Reading a nanobody interface on a CENP-V/GFA domain-containing protein

A tryptophan on a strand is the landmark of this site on the target, a CENP-V/GFA domain-containing protein. The site also includes isoleucines and loops that mix acidic and hydrophobic side chains.

Target sequence: MRESHQGSCLCGAVRFRTSGALRGVVYCHCSQCRKQSGHFYAATNVADTDIVIEGTESITWYEASGFARRGFCKTCGSLLFWKAMDQDHISVMAGSFDKPTALEGECHIFVGDKGDYYSIDDGLPQFEKSTPAIPVAE

Starting nanobody: QVQLVESGGGLVQAGGSLRLSCAASGSTLSIYNIGWYRQAPGKQRDFLAVILTDGRTNYADSVKGRFTISRDNAKNTAYLQMNSLKVEDTAVYYCAAKDTKTFLTKYWGQGTQVTVSS

The predicted pose of the binder on its target:
Amino acid sequence: MRESHQGSCLCGAVRFRTSGALRGVVYCHCSQCRKQSGHFYAATNVADTDIVIEGTESITWYEASGFARRGFCKTCGSLLFWKAMDQDHISVMAGSFDKPTALEGECHIFVGDKGDYYSIDDGLPQFEKSTPAIPVAE
Amino acid sequence: QVQLVESGGGLVQAGGSLRLSCAASGSTLSIYNIGWYRQAPGKQRDFLAVILTDGRTNYADSVKGRFTISRDNAKNTAYLQMNSLKVEDTAVYYCAAKDTKTFLTKYWGQGTQVTVSS
């Protein structure tokens, strides 16, 4: 069953709609994700061909590493996207979707960089870095 | 819409060189970031190189130092210069036009075969 989902930044200037399969939510604990989000981040992904993004003039893309860009709203600061240039899919922050999402957590990655102020107790798989089964982490 | 056509593929001996071209029609190539990818039978599509509209380039580690991406906006064409070719470089090579506002891949070429013989 192909599901349609929608979402936006806090102020509504950036909006998106997805029409294809969404991966389970991956929790990334790397230092860049923590510094940008204020905690670890939670993202699904979707094929480039299955997302439409509106209000793109309101997105600031930060180049934190050579091939990856981190997209956030220039007005309200909401973190929305992670995009690697070597992929044909885009990561979308799970919190940016309007309910209902039907999203479920899948795993934790880069737990070697985990912040020291919290525990991971949800029983999901934990990986020191990315996994072969998950296309991308930083 | 934009159409991308790759050319310049063929058979080459290991250690040799090829230059691939990606000609665009239906729009000017200058408004897109341009990427090169390849896919060998039974494998996932691999990223090789990207050139941004501002001229910055980046490369996959497996080809850094051997491959060079460039573009000639006057000819509406992008290029991939491939030197020191190896048998494992055998694949179908694709160019891609990428949106500068979202970095999503919008258009793919149909591919050109490169075969490197030992």

All structures and binding changes here come from a computational model of the interface, and none is measured. Numbering is sequential along each chain, with no antibody scheme. Each round makes substitutions in the parent, the best binder so far.

At the start, the nanobody's CDR2 meets target E63, F67 and M85. Its CDR3 reaches target W61, R69, K83, D48 and several isoleucines, while framework F47 and W108 rest on target D86 and D88.

Problem 1. What does R56K/N58D in CDR2 do?

Solution. Predicted affinity is about the same, and the parent stays. Binder position 56 loses its salt bridge to target E63 but also escapes the like charge of target R69. D58 trades packing on target F67 for G66 and sits near acidic E63, while binder F47 gains target M85. Gains and losses may cancel.

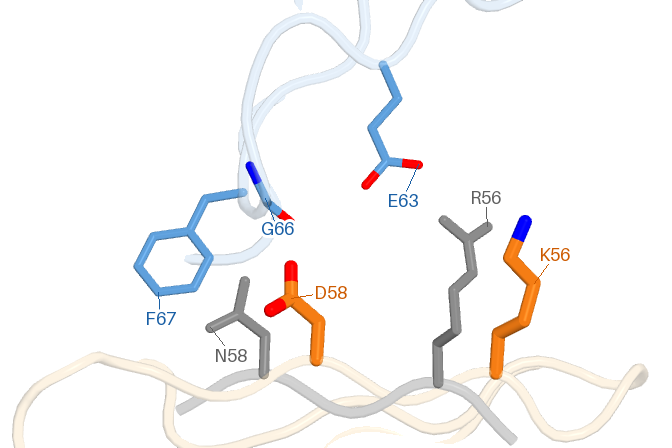
R56K/N58D near target E63, G66 and F67, with old side chains gray, new ones orange and target residues blue. Each close-up shows one of several predicted models, with close polar atoms joined by dashes; only those that persist from model to model count as bonds in the text.

Problem 2. How does N58K/K101I, spanning CDR2 and CDR3, fare?

Solution. It is a better predicted binder and becomes the parent. K58 keeps the packing on target F67 and adds a salt bridge to target D86. The backbone hydrogen bond of binder position 101 moves from target W61 to R69, which binder T100 now bonds too. Binder V50 and K98 gain target M85, while T102 leaves target I53 and T56. The salt bridge plausibly helps, but either substitution could be responsible.

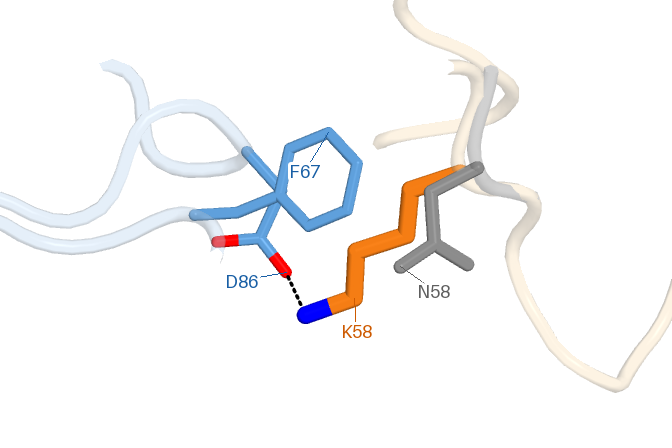
N58K beside target F67 and D86, with the old binder laid onto the new pose.

Problem 3. What follows from two tyrosines, R56Y/L104Y?

Solution. The calculation strongly disfavors them and finds no reliable placement, so the parent stays. Binder R56 had paired with target E63, and L104 had nestled against target D48, I51 and I90. Tyrosine cannot supply the charge at the first position and may be too bulky at the second.

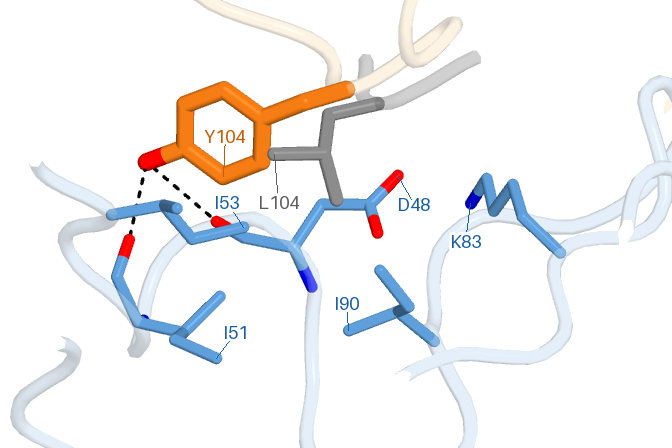
L104Y among target D48, I51, I53, K83 and I90.

Problem 4. How does I101S/T105K in CDR3 compare?

Solution. It is much less likely to bind, by the model, and is dropped. Binder I101 had bonded to target R69 through its backbone, and T105 had held target D48 through packing and hydrogen bonds. Lysine might seem to suit an aspartate, but could forfeit threonine's close fit. The variant's pose is too uncertain to tell.

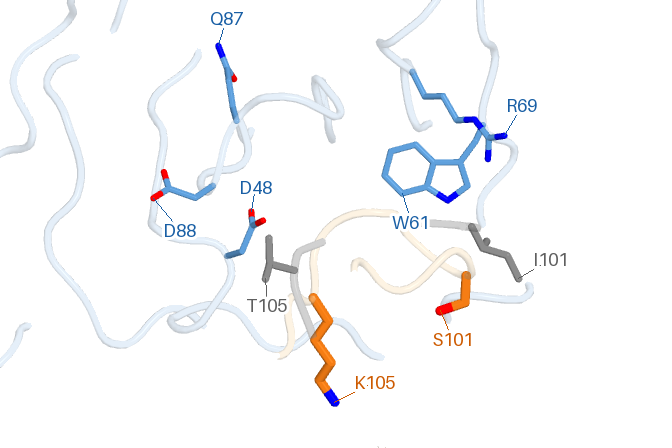
I101S/T105K overlaid on the parent's pose, near target D48, W61 and R69.

Problem 5. What happens with T102S/F103Y in CDR3?

Solution. Predicted affinity is higher, and this is the new parent. Y103 retains phenylalanine's packing on target A68, R69, K83 and M85, adds F67, and hydrogen-bonds to E63 and R69. Binder S102 stays on target W61 and I101 joins it, though L104 loses target I51. A hydroxyl at the ring's tip seems suited to these charged neighbors, but its effect is not separated from the serine's.

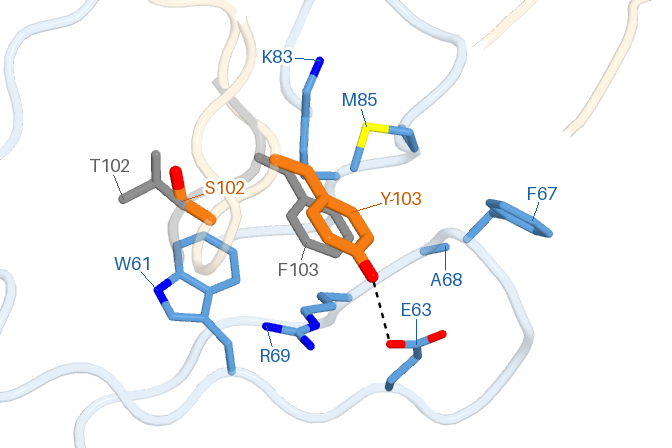
T102S/F103Y with target W61, E63, F67, R69, K83 and M85.

Problem 6. What does I101Y do on its own?

Solution. It gives a poorer predicted binder, so I101 stays. Both side chains touch target W61, and the backbone bond to target R69 persists. The contacts do not explain the decline.

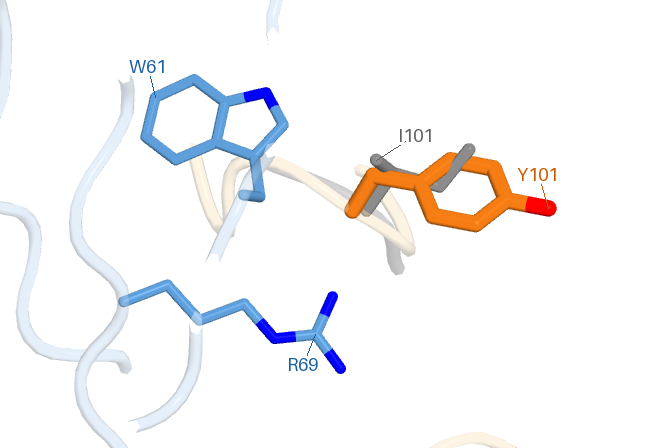
I101Y beside target W61 and R69.

Problem 7. How does Y103D/L104F in CDR3 fare?

Solution. The pair is heavily disfavored by the calculation and is discarded, with no dependable pose. Aspartate is probably too short to replace the binder tyrosine's spread across target F67, R69, K83 and M85. Phenylalanine may also crowd the space by target D48, K83 and I90 where leucine sat.

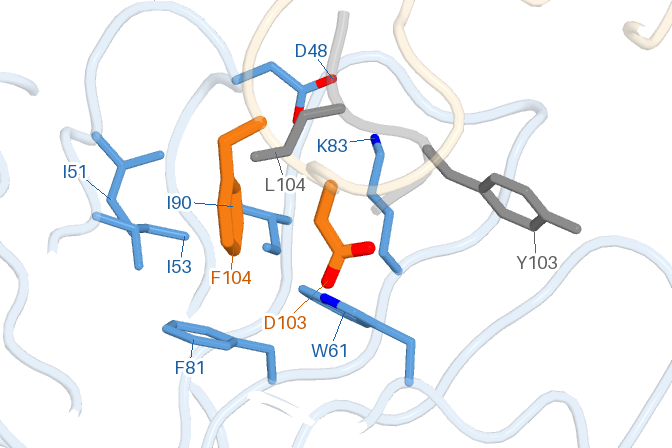
Y103D/L104F overlaid on the parent's pose, near target D48, W61, K83 and I90.

Problem 8. What is the effect of L104K alone?

Solution. Predicted affinity is far lower, and the leucine is kept. The model cannot settle on a complex. Although target D48 offers an opposite charge, binder L104 also lies against target I90 and K83, so lysine would probably bring its charge into a partly hydrophobic spot beside another lysine. This round isolates position 104 as sensitive.

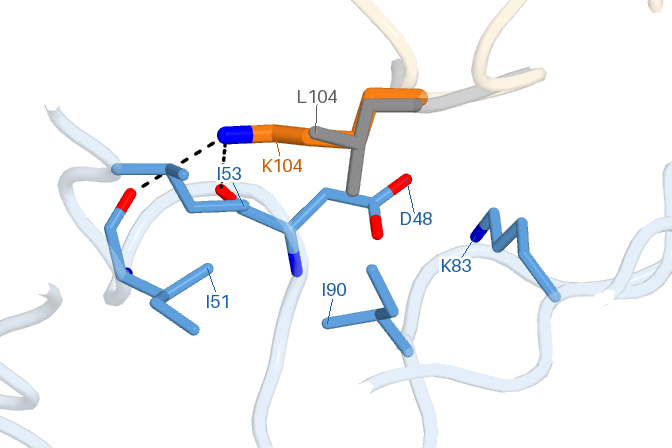
L104K among target D48, I51, I53, K83 and I90.

Problem 9. What comes of I101V/Y103T, which shortens two CDR3 side chains?

Solution. The variant is a much poorer predicted binder, with no trustworthy placement, and is set aside. Valine offers target W61 less surface than isoleucine. Threonine has a hydroxyl, but probably lacks the reach to bond with target E63 and R69 as binder Y103 does.

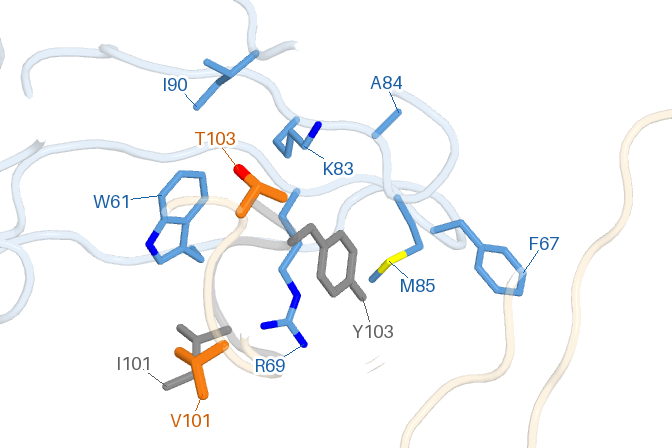
I101V/Y103T overlaid on the parent's pose, near target W61, F67, R69 and M85.

Problem 10. How does S102F/Y103E, which shifts the aromatic ring one position, compare?

Solution. By the model, binding is far less likely, and the parent stands. No convincing pose emerges. Glutamate could in principle pair with target R69 or K83, but it gives up the ring's packing and may approach acidic target E63. Phenylalanine also adds bulk where binder S102 met target W61.

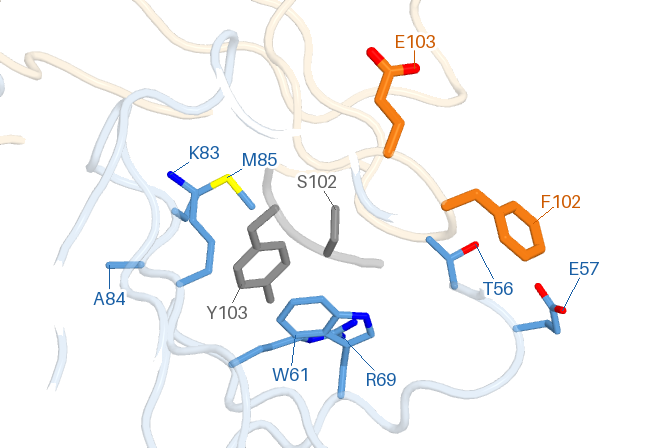
S102F/Y103E overlaid on the parent's pose, near target W61, R69, K83 and M85.

Problem 11. What does S102W do by itself?

Solution. Predicted affinity falls steeply, so S102 stays. The binder's tryptophan touches target I53, T56 and I59 as well as W61, yet binder I101 loses its hold on W61. The large ring may displace the loop, so extra contacts need not mean a better fit.

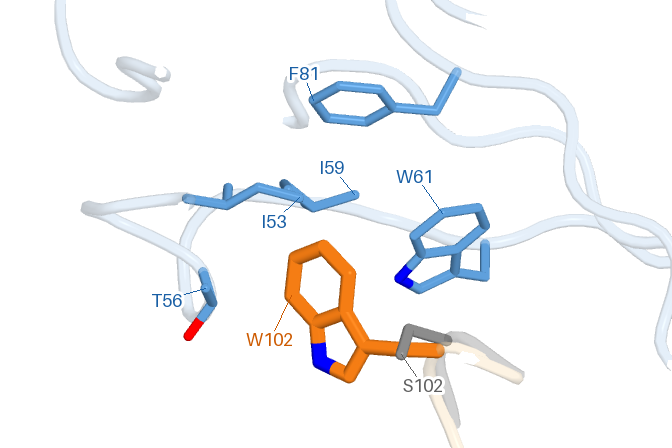
S102W among target I53, T56, I59 and W61.

Problem 12. What is the result of R56Y/K98L, in CDR2 and CDR3?

Solution. The calculation strongly favors the parent, which is retained. Y56 still lies on target F67 but loses the salt bridge to E63. Binder K98 had hydrogen-bonded to the backbone of target M85 and Q87, whereas L98 only grazes M85, and binder N33 loses M85 too. These polar links seem to outweigh any relief from removing a like charge near target K83.

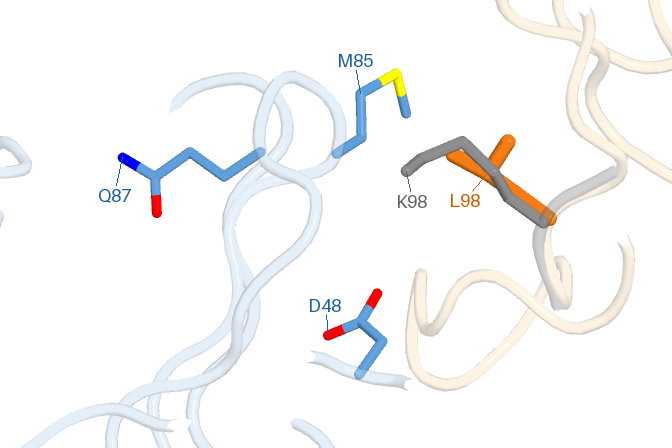
K98L near target D48, M85 and Q87.

Problem 13. How does V50P/L104Y, in CDR2 and CDR3, fare?

Solution. It is far less likely to bind, by the model, and is not kept. Its placement is uncertain. Proline could distort the backbone where binder V50 meets target F67 and M85, and tyrosine again may overfill the leucine's place beside target I90.

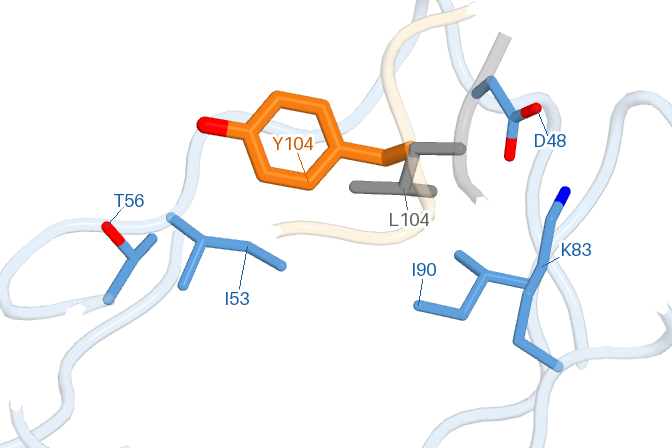
L104Y with target D48, I53, T56, K83 and I90.

Problem 14. What follows from T100E/T105H in CDR3?

Solution. Predicted affinity is much lower, no firm pose is found, and both threonines stay. Binder T100 had bonded to target R69 through its backbone, and T105 had gripped target D48. Histidine may fit that aspartate poorly, but the glutamate could equally be at fault.

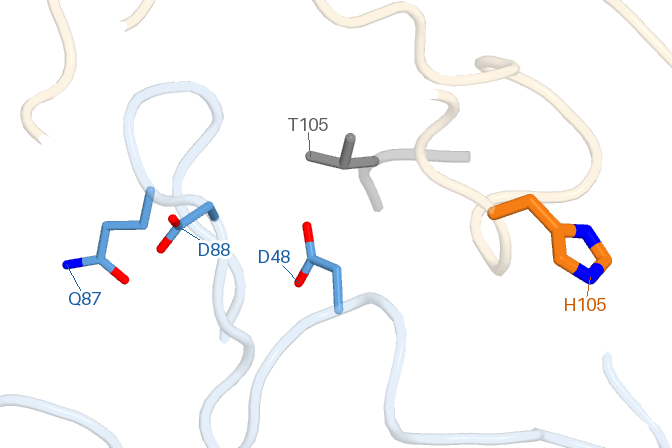
T105H overlaid on the parent's pose, near target D48, Q87 and D88.

Problem 15. What is the effect of L52T in CDR2?

Solution. It is favored by the calculation and becomes the parent. Threonine touches target F67 and M85 just as leucine did, so the contacts offer no explanation. A smaller side chain may simply sit more easily there.

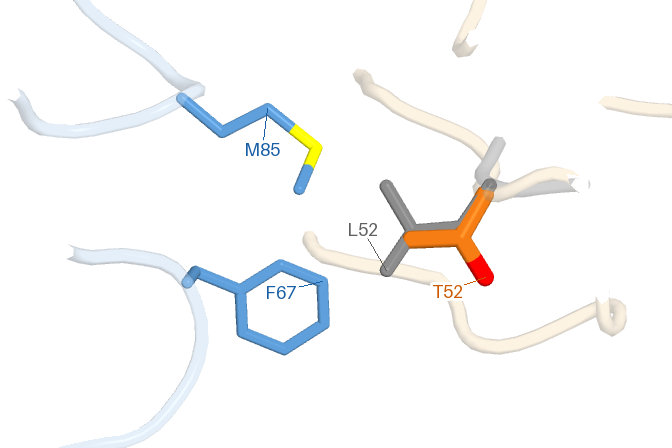
L52T beside target F67 and M85.

Problem 16. How does T52I/L104V, in CDR2 and CDR3, compare?

Solution. It is a far poorer predicted binder and is not adopted. Binder I52 keeps target F67 and M85, but V104 touches only target D48, losing K83 and I90. Valine's shorter reach is the likelier cause, though the isoleucine may contribute.

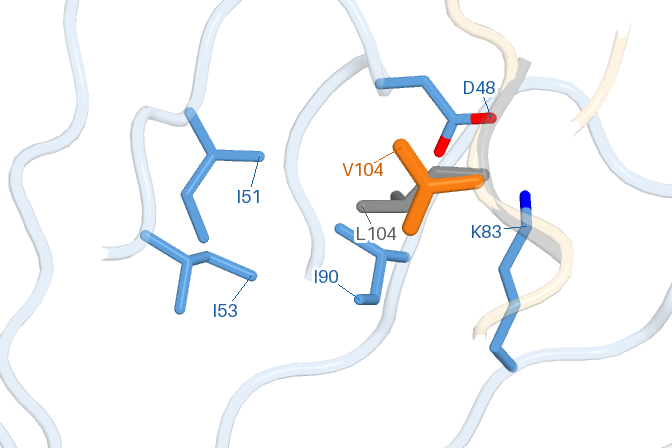
L104V among target D48, I51, I53, K83 and I90.

The best design overall carries L52T/N58K/K101I/T102S/F103Y. Its interface is modelled with confidence, and it is a far better predicted binder than the start.

Final nanobody: QVQLVESGGGLVQAGGSLRLSCAASGSTLSIYNIGWYRQAPGKQRDFLAVITTDGRTKYADSVKGRFTISRDNAKNTAYLQMNSLKVEDTAVYYCAAKDTISYLTKYWGQGTQVTVSS

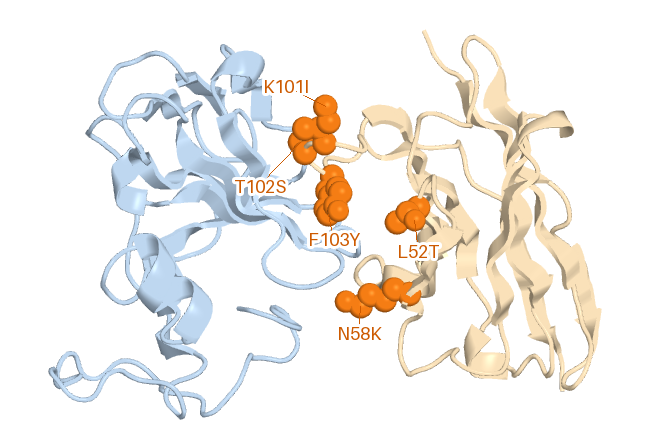
The final complex, with the target pale blue, the binder pale orange and side chains that differ from the start as orange spheres.

For this target, the predictions favor a CDR3 built around tyrosine at 103, packing broadly and hydrogen-bonding to target E63 and R69, and leucine at 104, reaching target D48, K83 and I90. Beside target W61 they favor isoleucine at 101 and a small residue at 102. Binder T100 and I101 bond to target R69 through the backbone, T105 holds target D48, and K98 bonds to the backbone of target M85 and Q87.

In CDR2, they favor compact V50 and T52 against target F67 and M85, with positive charges at 56 and 58 facing target E63 and D86, although round 1 gives up the E63 salt bridge at no net cost.

The clearest things to avoid, each tested alone, are lysine at 104, tryptophan at 102 and, less severely, tyrosine at 101. Variants that remove the ring at 103, resize 104, or replace K98 or T105 are also strongly disfavored, but each carries a second substitution that may share the blame.